# Editing a minibinder against a bacterial DUF600 family protein

This site on a bacterial DUF600 family protein posed a mixed chemical problem: a binder had to cover nonpolar helical surface, accommodate nearby lysines and an aspartate, and satisfy the backbone of an exposed strand. All structures were computed, and outcomes reflected predicted interface quality rather than measured affinity.

Target sequence: MIDIPYQSIFNTLQEVLPDDWHKVVFYAQYGENSYSMKYFVDSGDGVYTECFKLKGISKKDIIKAFAVIDSQIMPVRKELSKKDTWYVMTLIVDDEGNFKADYEYEDISEDSIGYYQRWKEKYLNQ

Starting 63-residue minibinder: MKRYEEKVGDILFILLENKNGEEMAIFRYKNGIVRVAIIQDDEIYQVKEIKEEDVDEIIKIFQ

Predicted starting complex, target first:
Amino acid sequence: MIDIPYQSIFNTLQEVLPDDWHKVVFYAQYGENSYSMKYFVDSGDGVYTECFKLKGISKKDIIKAFAVIDSQIMPVRKELSKKDTWYVMTLIVDDEGNFKADYEYEDISEDSIGYYQRWKEKYLNQ
Amino acid sequence: MKRYEEKVGDILFILLENKNGEEMAIFRYKNGIVRVAIIQDDEIYQVKEIKEEDVDEIIKIFQ
């Protein structure tokens, strides 16, 4: 069993971070035949900016980065047993080298809006 | 319709823009999987797998 390649994912994500980033929270939600990804960047003031609102980072580059990250995640996730299949992965990385990965193992597809609101409160203090 | 293609590693990225200025991305992975995304200004970006046989129809509808 191959683990999620966190370093490769971060190397890809780093290509679409503004130069002054201090902390990034990356969200990857997977369904049976779909994914949804976002990331949020704190540039040092405790306020997170959503990836698609980052200045100087094109939406095209973000979409390409997500496709590369999907290519790194999808093969590993497909091989997981039913018990180990996660539906949301949260990666938290800061500029001091701290790294954390959290997983949601319950299928949230019937409560995706409510889950996402609780996720934002937990990870983004919102 | 405008069309942009780029190879990103082993992924073929195709970006289409229709006459309304809406954008659709198609990704062909080396394992044969095809994924499609409609590009949104909303907070959630969702990408779905499609069958190769459906690609031409989806492009036609998007025009």

Each trial edited the incumbent, the best binder up to that point, and was compared with it.

## Trial 1: p.Tyr29Thr

The p.Tyr29Thr variant ranked worse and was dropped. In binder strand 3, Tyr29 had hydrogen-bonded to target Asp70 and packed against Asp70, Ser71 and Met74. Threonine made no stable contact, probably for lack of reach.

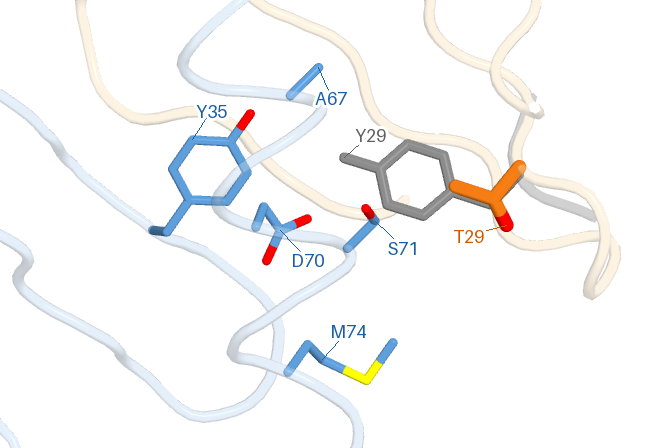
Binder p.Tyr29Thr is shown with the old side chain gray, the new one orange, and target residues including Asp70, Ser71 and Met74 blue. Here and below, any dashes link polar atoms that lie close in one sampled model; the description keeps to bonds found in a majority of the models.

## Trial 2: p.Arg35Ile, p.Glu43Asp, p.Tyr45Arg, p.Lys48Ile

Together, these edits ranked far worse and were discarded. Binder Arg35 had formed a salt bridge with target Asp70, and binder Tyr45 a backbone hydrogen bond with target Ser36. The variant could not be placed reliably, and no single edit could be blamed.

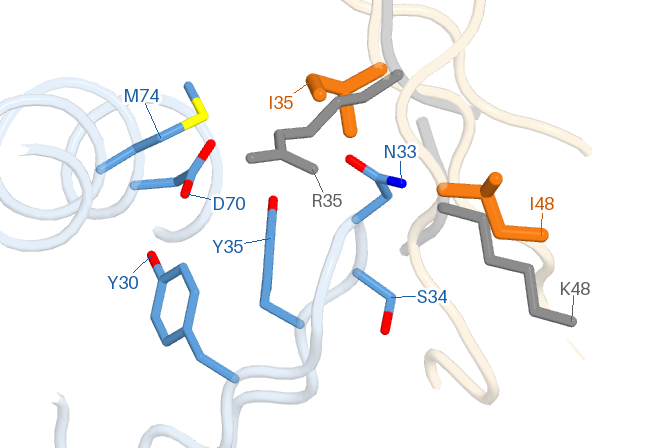
Binder p.Arg35Ile and p.Lys48Ile appear with target Asn33, Tyr35 and Asp70.

## Trial 3: p.Tyr4Gln

The p.Tyr4Gln edit was predicted to diminish binding and was rejected. Binder Tyr4, in strand 1, had only grazed target Lys60, and glutamine made no lasting contact. Binder Phe13 shifted from target Lys60 to Ile63, suggesting an indirect effect.

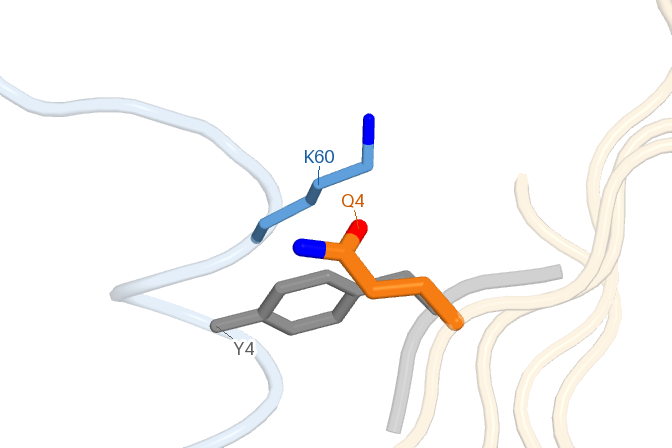
Binder p.Tyr4Gln is drawn with target Lys60.

## Trial 4: p.Ile44Leu

With p.Ile44Leu, the design ranked better and became the incumbent. The binder's loop isoleucine had merely brushed target Ser36, whereas leucine packed against target Tyr27 and Tyr116. Branching farther from the backbone plausibly helped it fit these rings. Binder Phe13 also replaced Ile39 against target Ile63.

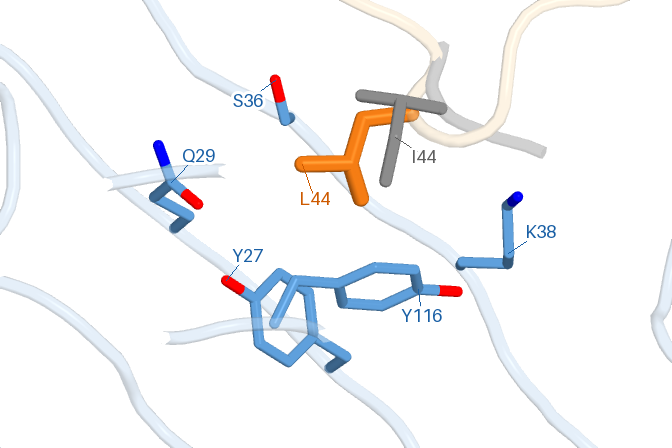
Binder p.Ile44Leu appears with target Tyr27, Ser36 and Tyr116.

## Trial 5: p.Glu6Arg, p.Tyr29Leu, p.Glu43Arg, p.Leu44Val

This combination was predicted to diminish binding greatly and was dropped. Binder Glu6 had paired with target Lys64, and binder Glu43 with target Lys38 and Lys120. Arginines might have repelled these lysines, while the other edits shrank packing side chains, but no dependable binding geometry emerged to test either explanation.

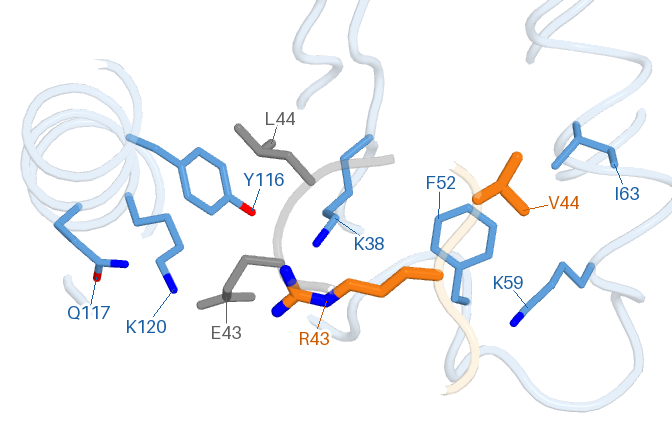
Binder p.Leu44Val and p.Glu43Arg, superimposed on the earlier design's pose, appear with target Lys38, Tyr116 and Lys120.

## Trial 6: p.Val36Ala, p.Gln40Thr, p.Tyr45Leu, p.Gln46Lys

These edits jointly ranked better and were all carried forward. Binder Thr40 gained a backbone hydrogen bond to target Lys59, and binder Lys46 settled against target Ser34. Binder Leu45 kept the backbone bond to target Ser36 but gave up tyrosine's contacts with Met37, Phe52, Ile63 and Phe66. Binder position 36 stayed off the interface. Credit could not be assigned individually.

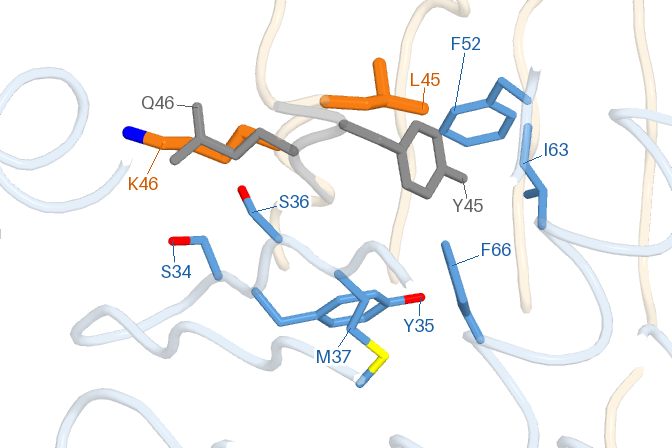
Binder p.Tyr45Leu and p.Gln46Lys appear with target Ser34, Ser36 and Phe52.

## Trial 7: p.Lys48Ile

On its own, p.Lys48Ile ranked worse and was not kept. Both side chains, in binder strand 5, only skimmed target Asn33 and Ser34. Binder Thr40 lost its bond to target Lys59, but the local contacts did not explain the result.

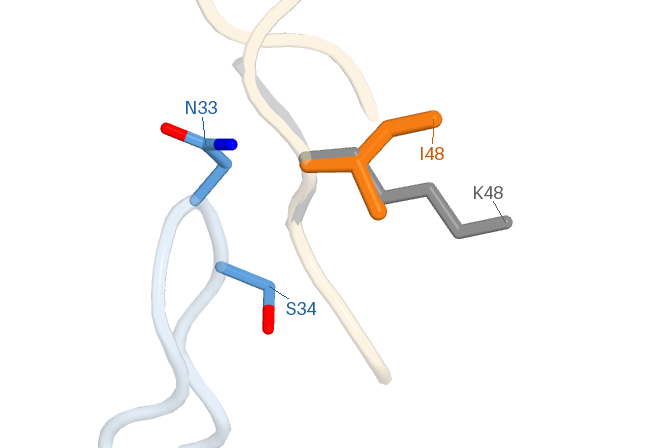
Binder p.Lys48Ile is drawn with target Asn33 and Ser34.

## Trial 8: p.Tyr4Met, p.Ile11Met, p.Phe13Leu, p.Leu45Ile

This set was predicted to diminish binding, so the incumbent stayed. In binder strand 2, Met11 preserved packing against target Ala67 and Val68, while binder Leu13 kept target Lys64 but lost Lys60. Binder Ile45 gained target Phe52, and binder Ile39 left target Ile63. These mixed changes singled out no cause.

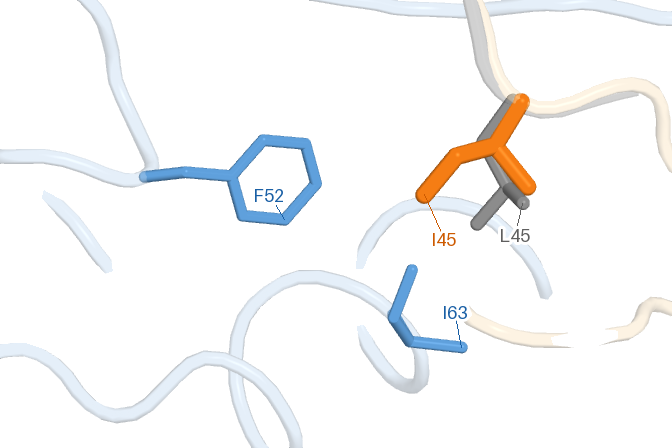
Binder p.Leu45Ile appears with target Phe52 and Ile63.

## Trial 9: p.Tyr4Arg, p.Arg35Trp, p.Glu43Trp, p.Glu49Trp

The combined variant ranked far worse and was discarded. Tryptophans replaced binder Arg35 and Glu43, the salt-bridge partners of target Asp70 and Lys120, and binder Glu49, which had lain against target Asn33. Lost charge pairing or added bulk might have contributed, but the binder's placement was too uncertain to tell.

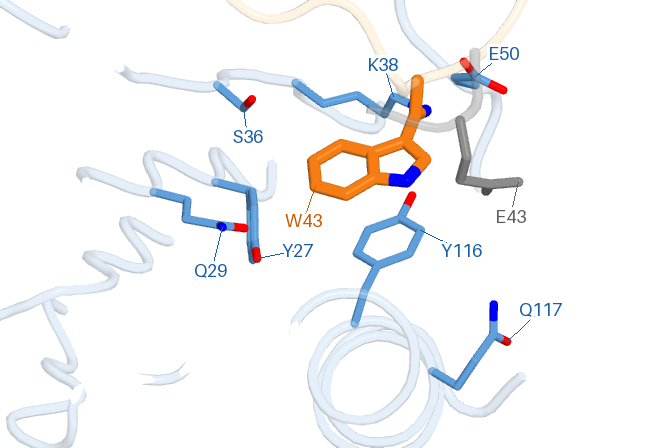
Binder p.Glu43Trp appears with target Tyr27, Lys38 and Tyr116.

## Trial 10: p.Lys30Glu

The p.Lys30Glu variant ranked about the same and was not adopted. Neither residue at this binder loop position engaged the target steadily, which probably explained why charge reversal was tolerated.

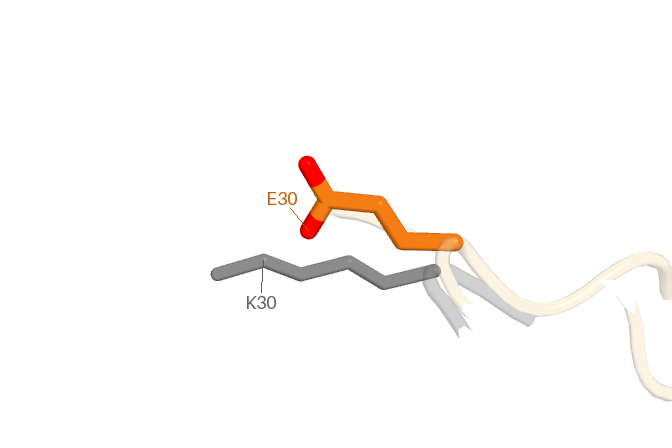
Binder p.Lys30Glu is shown with no target residue near enough to draw.

## Trial 11: p.Glu49Gln

Predicted binding was essentially unchanged by p.Glu49Gln, and the incumbent stayed. In binder strand 5, glutamine retained both packing and main-chain hydrogen bonding with target Asn33. Neither apparently required a negative charge.

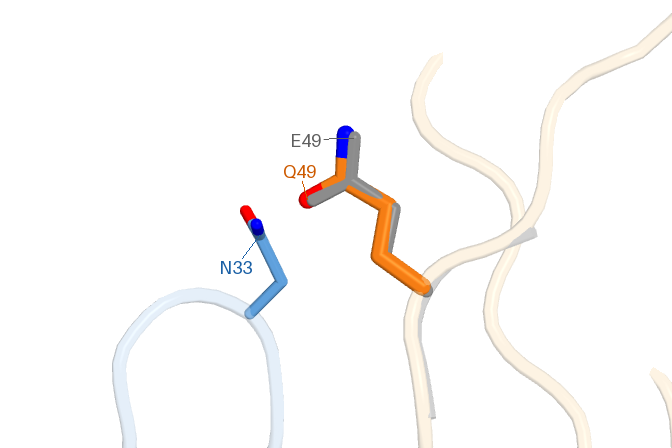
Binder p.Glu49Gln is drawn with target Asn33.

## Trial 12: p.Phe27Tyr

The p.Phe27Tyr edit ranked far worse and was rejected. In binder strand 3, phenylalanine had covered target Ile63 and Ala67, but tyrosine retained only Ala67. Its hydroxyl was probably hard to accommodate on this nonpolar patch. Binder Thr40 also lost its bond to target Lys59.

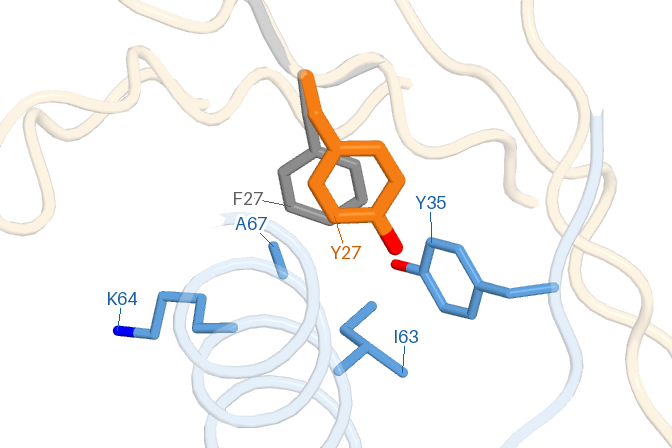
Binder p.Phe27Tyr appears with target Ile63, Lys64 and Ala67.

## Trial 13: p.Phe27Trp, p.Tyr29Glu, p.Lys46Trp, p.Val47Thr

These edits were predicted to diminish binding sharply and were dropped. Binder Glu29 lost tyrosine's contacts and brought a like charge near target Asp70, while binder Ile11 left target Ala67 and Val68. Binder Trp27 and Thr47 preserved their predecessors' contacts, and Trp46 spread across target Gln29, Ser34, Tyr35 and Ser36. Repulsion and lost helix packing may have outweighed that gain.

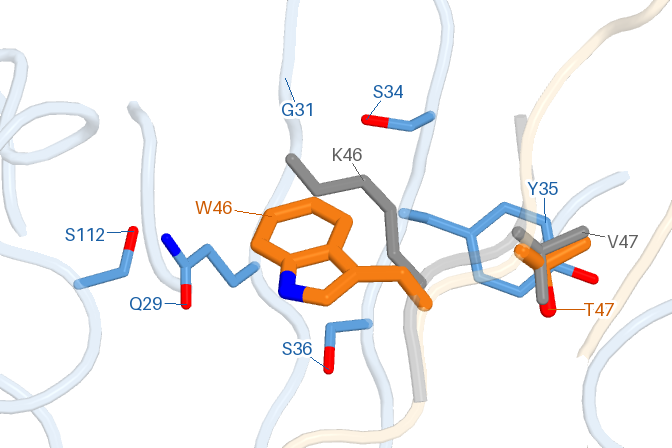
Binder p.Lys46Trp and p.Val47Thr appear with target Gln29, Ser34 and Tyr35.

## Trial 14: p.Leu44Ile

The reversion p.Leu44Ile ranked far worse, so leucine stayed. Isoleucine still met target Ser36 and Tyr116 but lost target Tyr27, and neighbouring binder Glu43 stopped packing against Tyr116. Because the two residues are isomers, this pointed to shape rather than size.

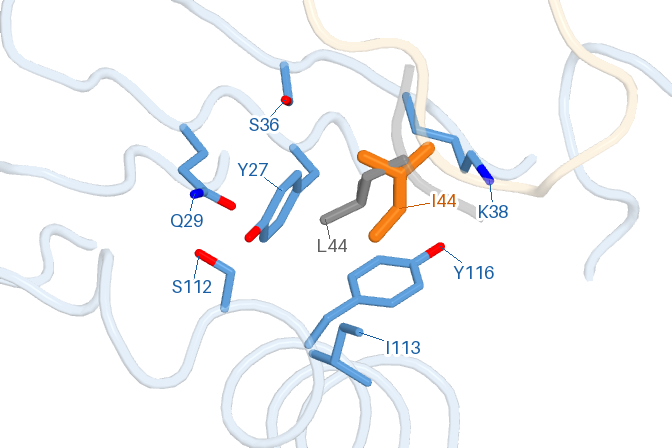
Binder p.Leu44Ile is drawn with target Tyr27, Ser36 and Tyr116.

## Trial 15: p.Phe13Thr, p.Lys46Leu, p.Glu49Gln, p.Glu52Asp

This group ranked far worse and was discarded. Binder Thr13 scarcely reached target Lys64, where phenylalanine had covered Lys60 and Lys64. Binder Leu46 only brushed target Ser34 and Tyr35, and binder Leu44 lost target Tyr27 and Ser36. Reduced packing seemed a likely cause, since p.Glu49Gln alone had been neutral and binder position 52 lay outside the interface.

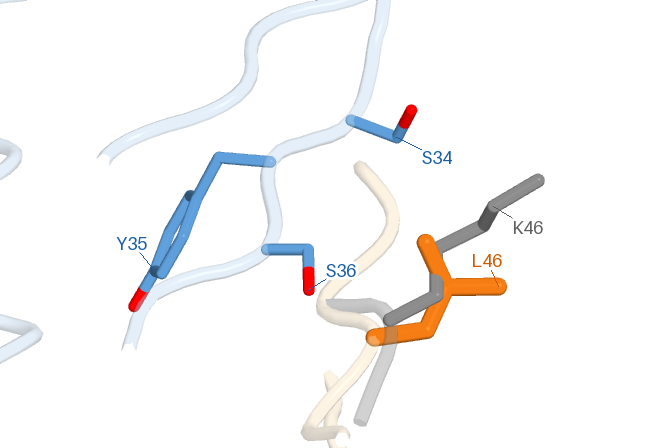
Binder p.Lys46Leu appears with target Ser34, Tyr35 and Ser36.

## Trial 16: p.Glu6Gln

With p.Glu6Gln, the design ranked about level with the incumbent, which was retained. In binder strand 1, a hydrogen bond to target Lys64 replaced the salt bridge and packing. A new salt bridge between binder Glu23 and target Lys60 may have helped compensate.

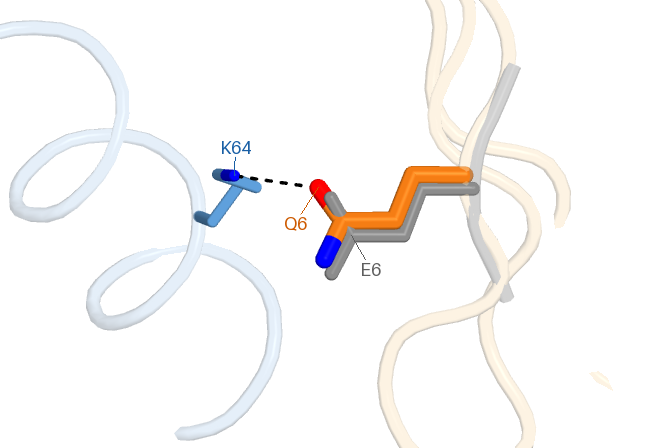
Binder p.Glu6Gln is drawn with target Lys64.

## Trial 17: p.Ala37Val

The p.Ala37Val edit was predicted to boost binding and was kept. Neither residue, in binder strand 4, contacted the target consistently. However, binder Leu15 and Glu23 engaged target Lys60, and binder Phe27 gained target Lys64, while binder Glu6 and Phe13 lost some packing. Valine may have acted indirectly, by stabilizing or adjusting the sheet.

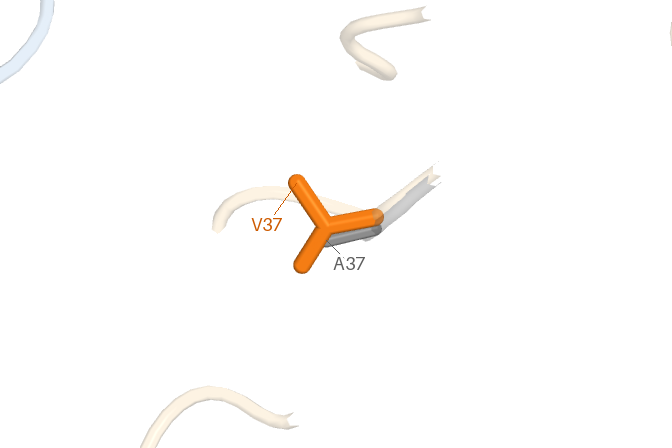
Binder p.Ala37Val is shown without target residues, none being close enough to draw.

## The design with p.Val36Ala, p.Ala37Val, p.Gln40Thr, p.Ile44Leu, p.Tyr45Leu and p.Gln46Lys

The best design overall combined the edits of trials 4, 6 and 17. It ranked far better than the start, and its interface was predicted with confidence.

Final sequence: MKRYEEKVGDILFILLENKNGEEMAIFRYKNGIVRAVIITDDELLKVKEIKEEDVDEIIKIFQ

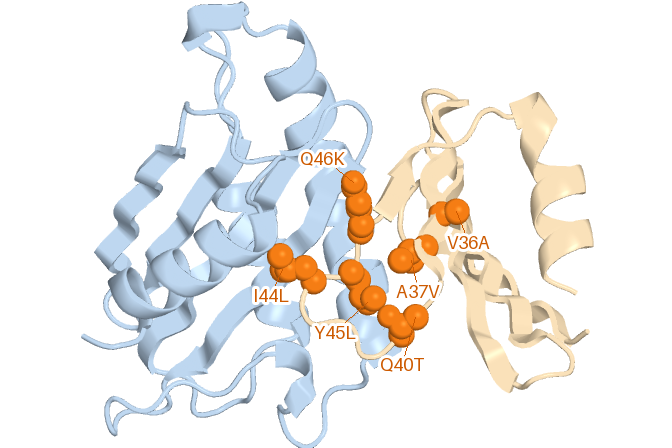
The final complex shows the target pale blue, the binder pale orange, and side chains differing from the start as orange spheres.

Against the target helix spanning Lys59 to Met74, the predictions favored nonpolar and aromatic binder residues. The clearest cases were Phe27 over target Ile63 and Ala67, and Tyr29, whose ring and hydroxyl suited the surface around target Asp70. Binder Ile11 and Phe13 extended this packing. Near target Tyr116, binder position 44 favored leucine over isoleucine, although its contact with target Tyr27 was absent from the final model.

Binder Leu45, Val47 and Glu49 followed the target's strand edge through backbone hydrogen bonds. Acidic binder residues 6, 23, 41 and 43 met target lysines, and binder Arg35 met target Asp70. Of these charges, only Glu6 was tested alone, and glutamine served about as well.

The predictions disfavored a hydroxyl on binder Phe27, threonine at position 29 and isoleucine at position 44, as well as, for less clear reasons, glutamine at 4 and isoleucine at 48. More tentatively, the combined edits argued against facing target Asp70 or the lysines with like charges.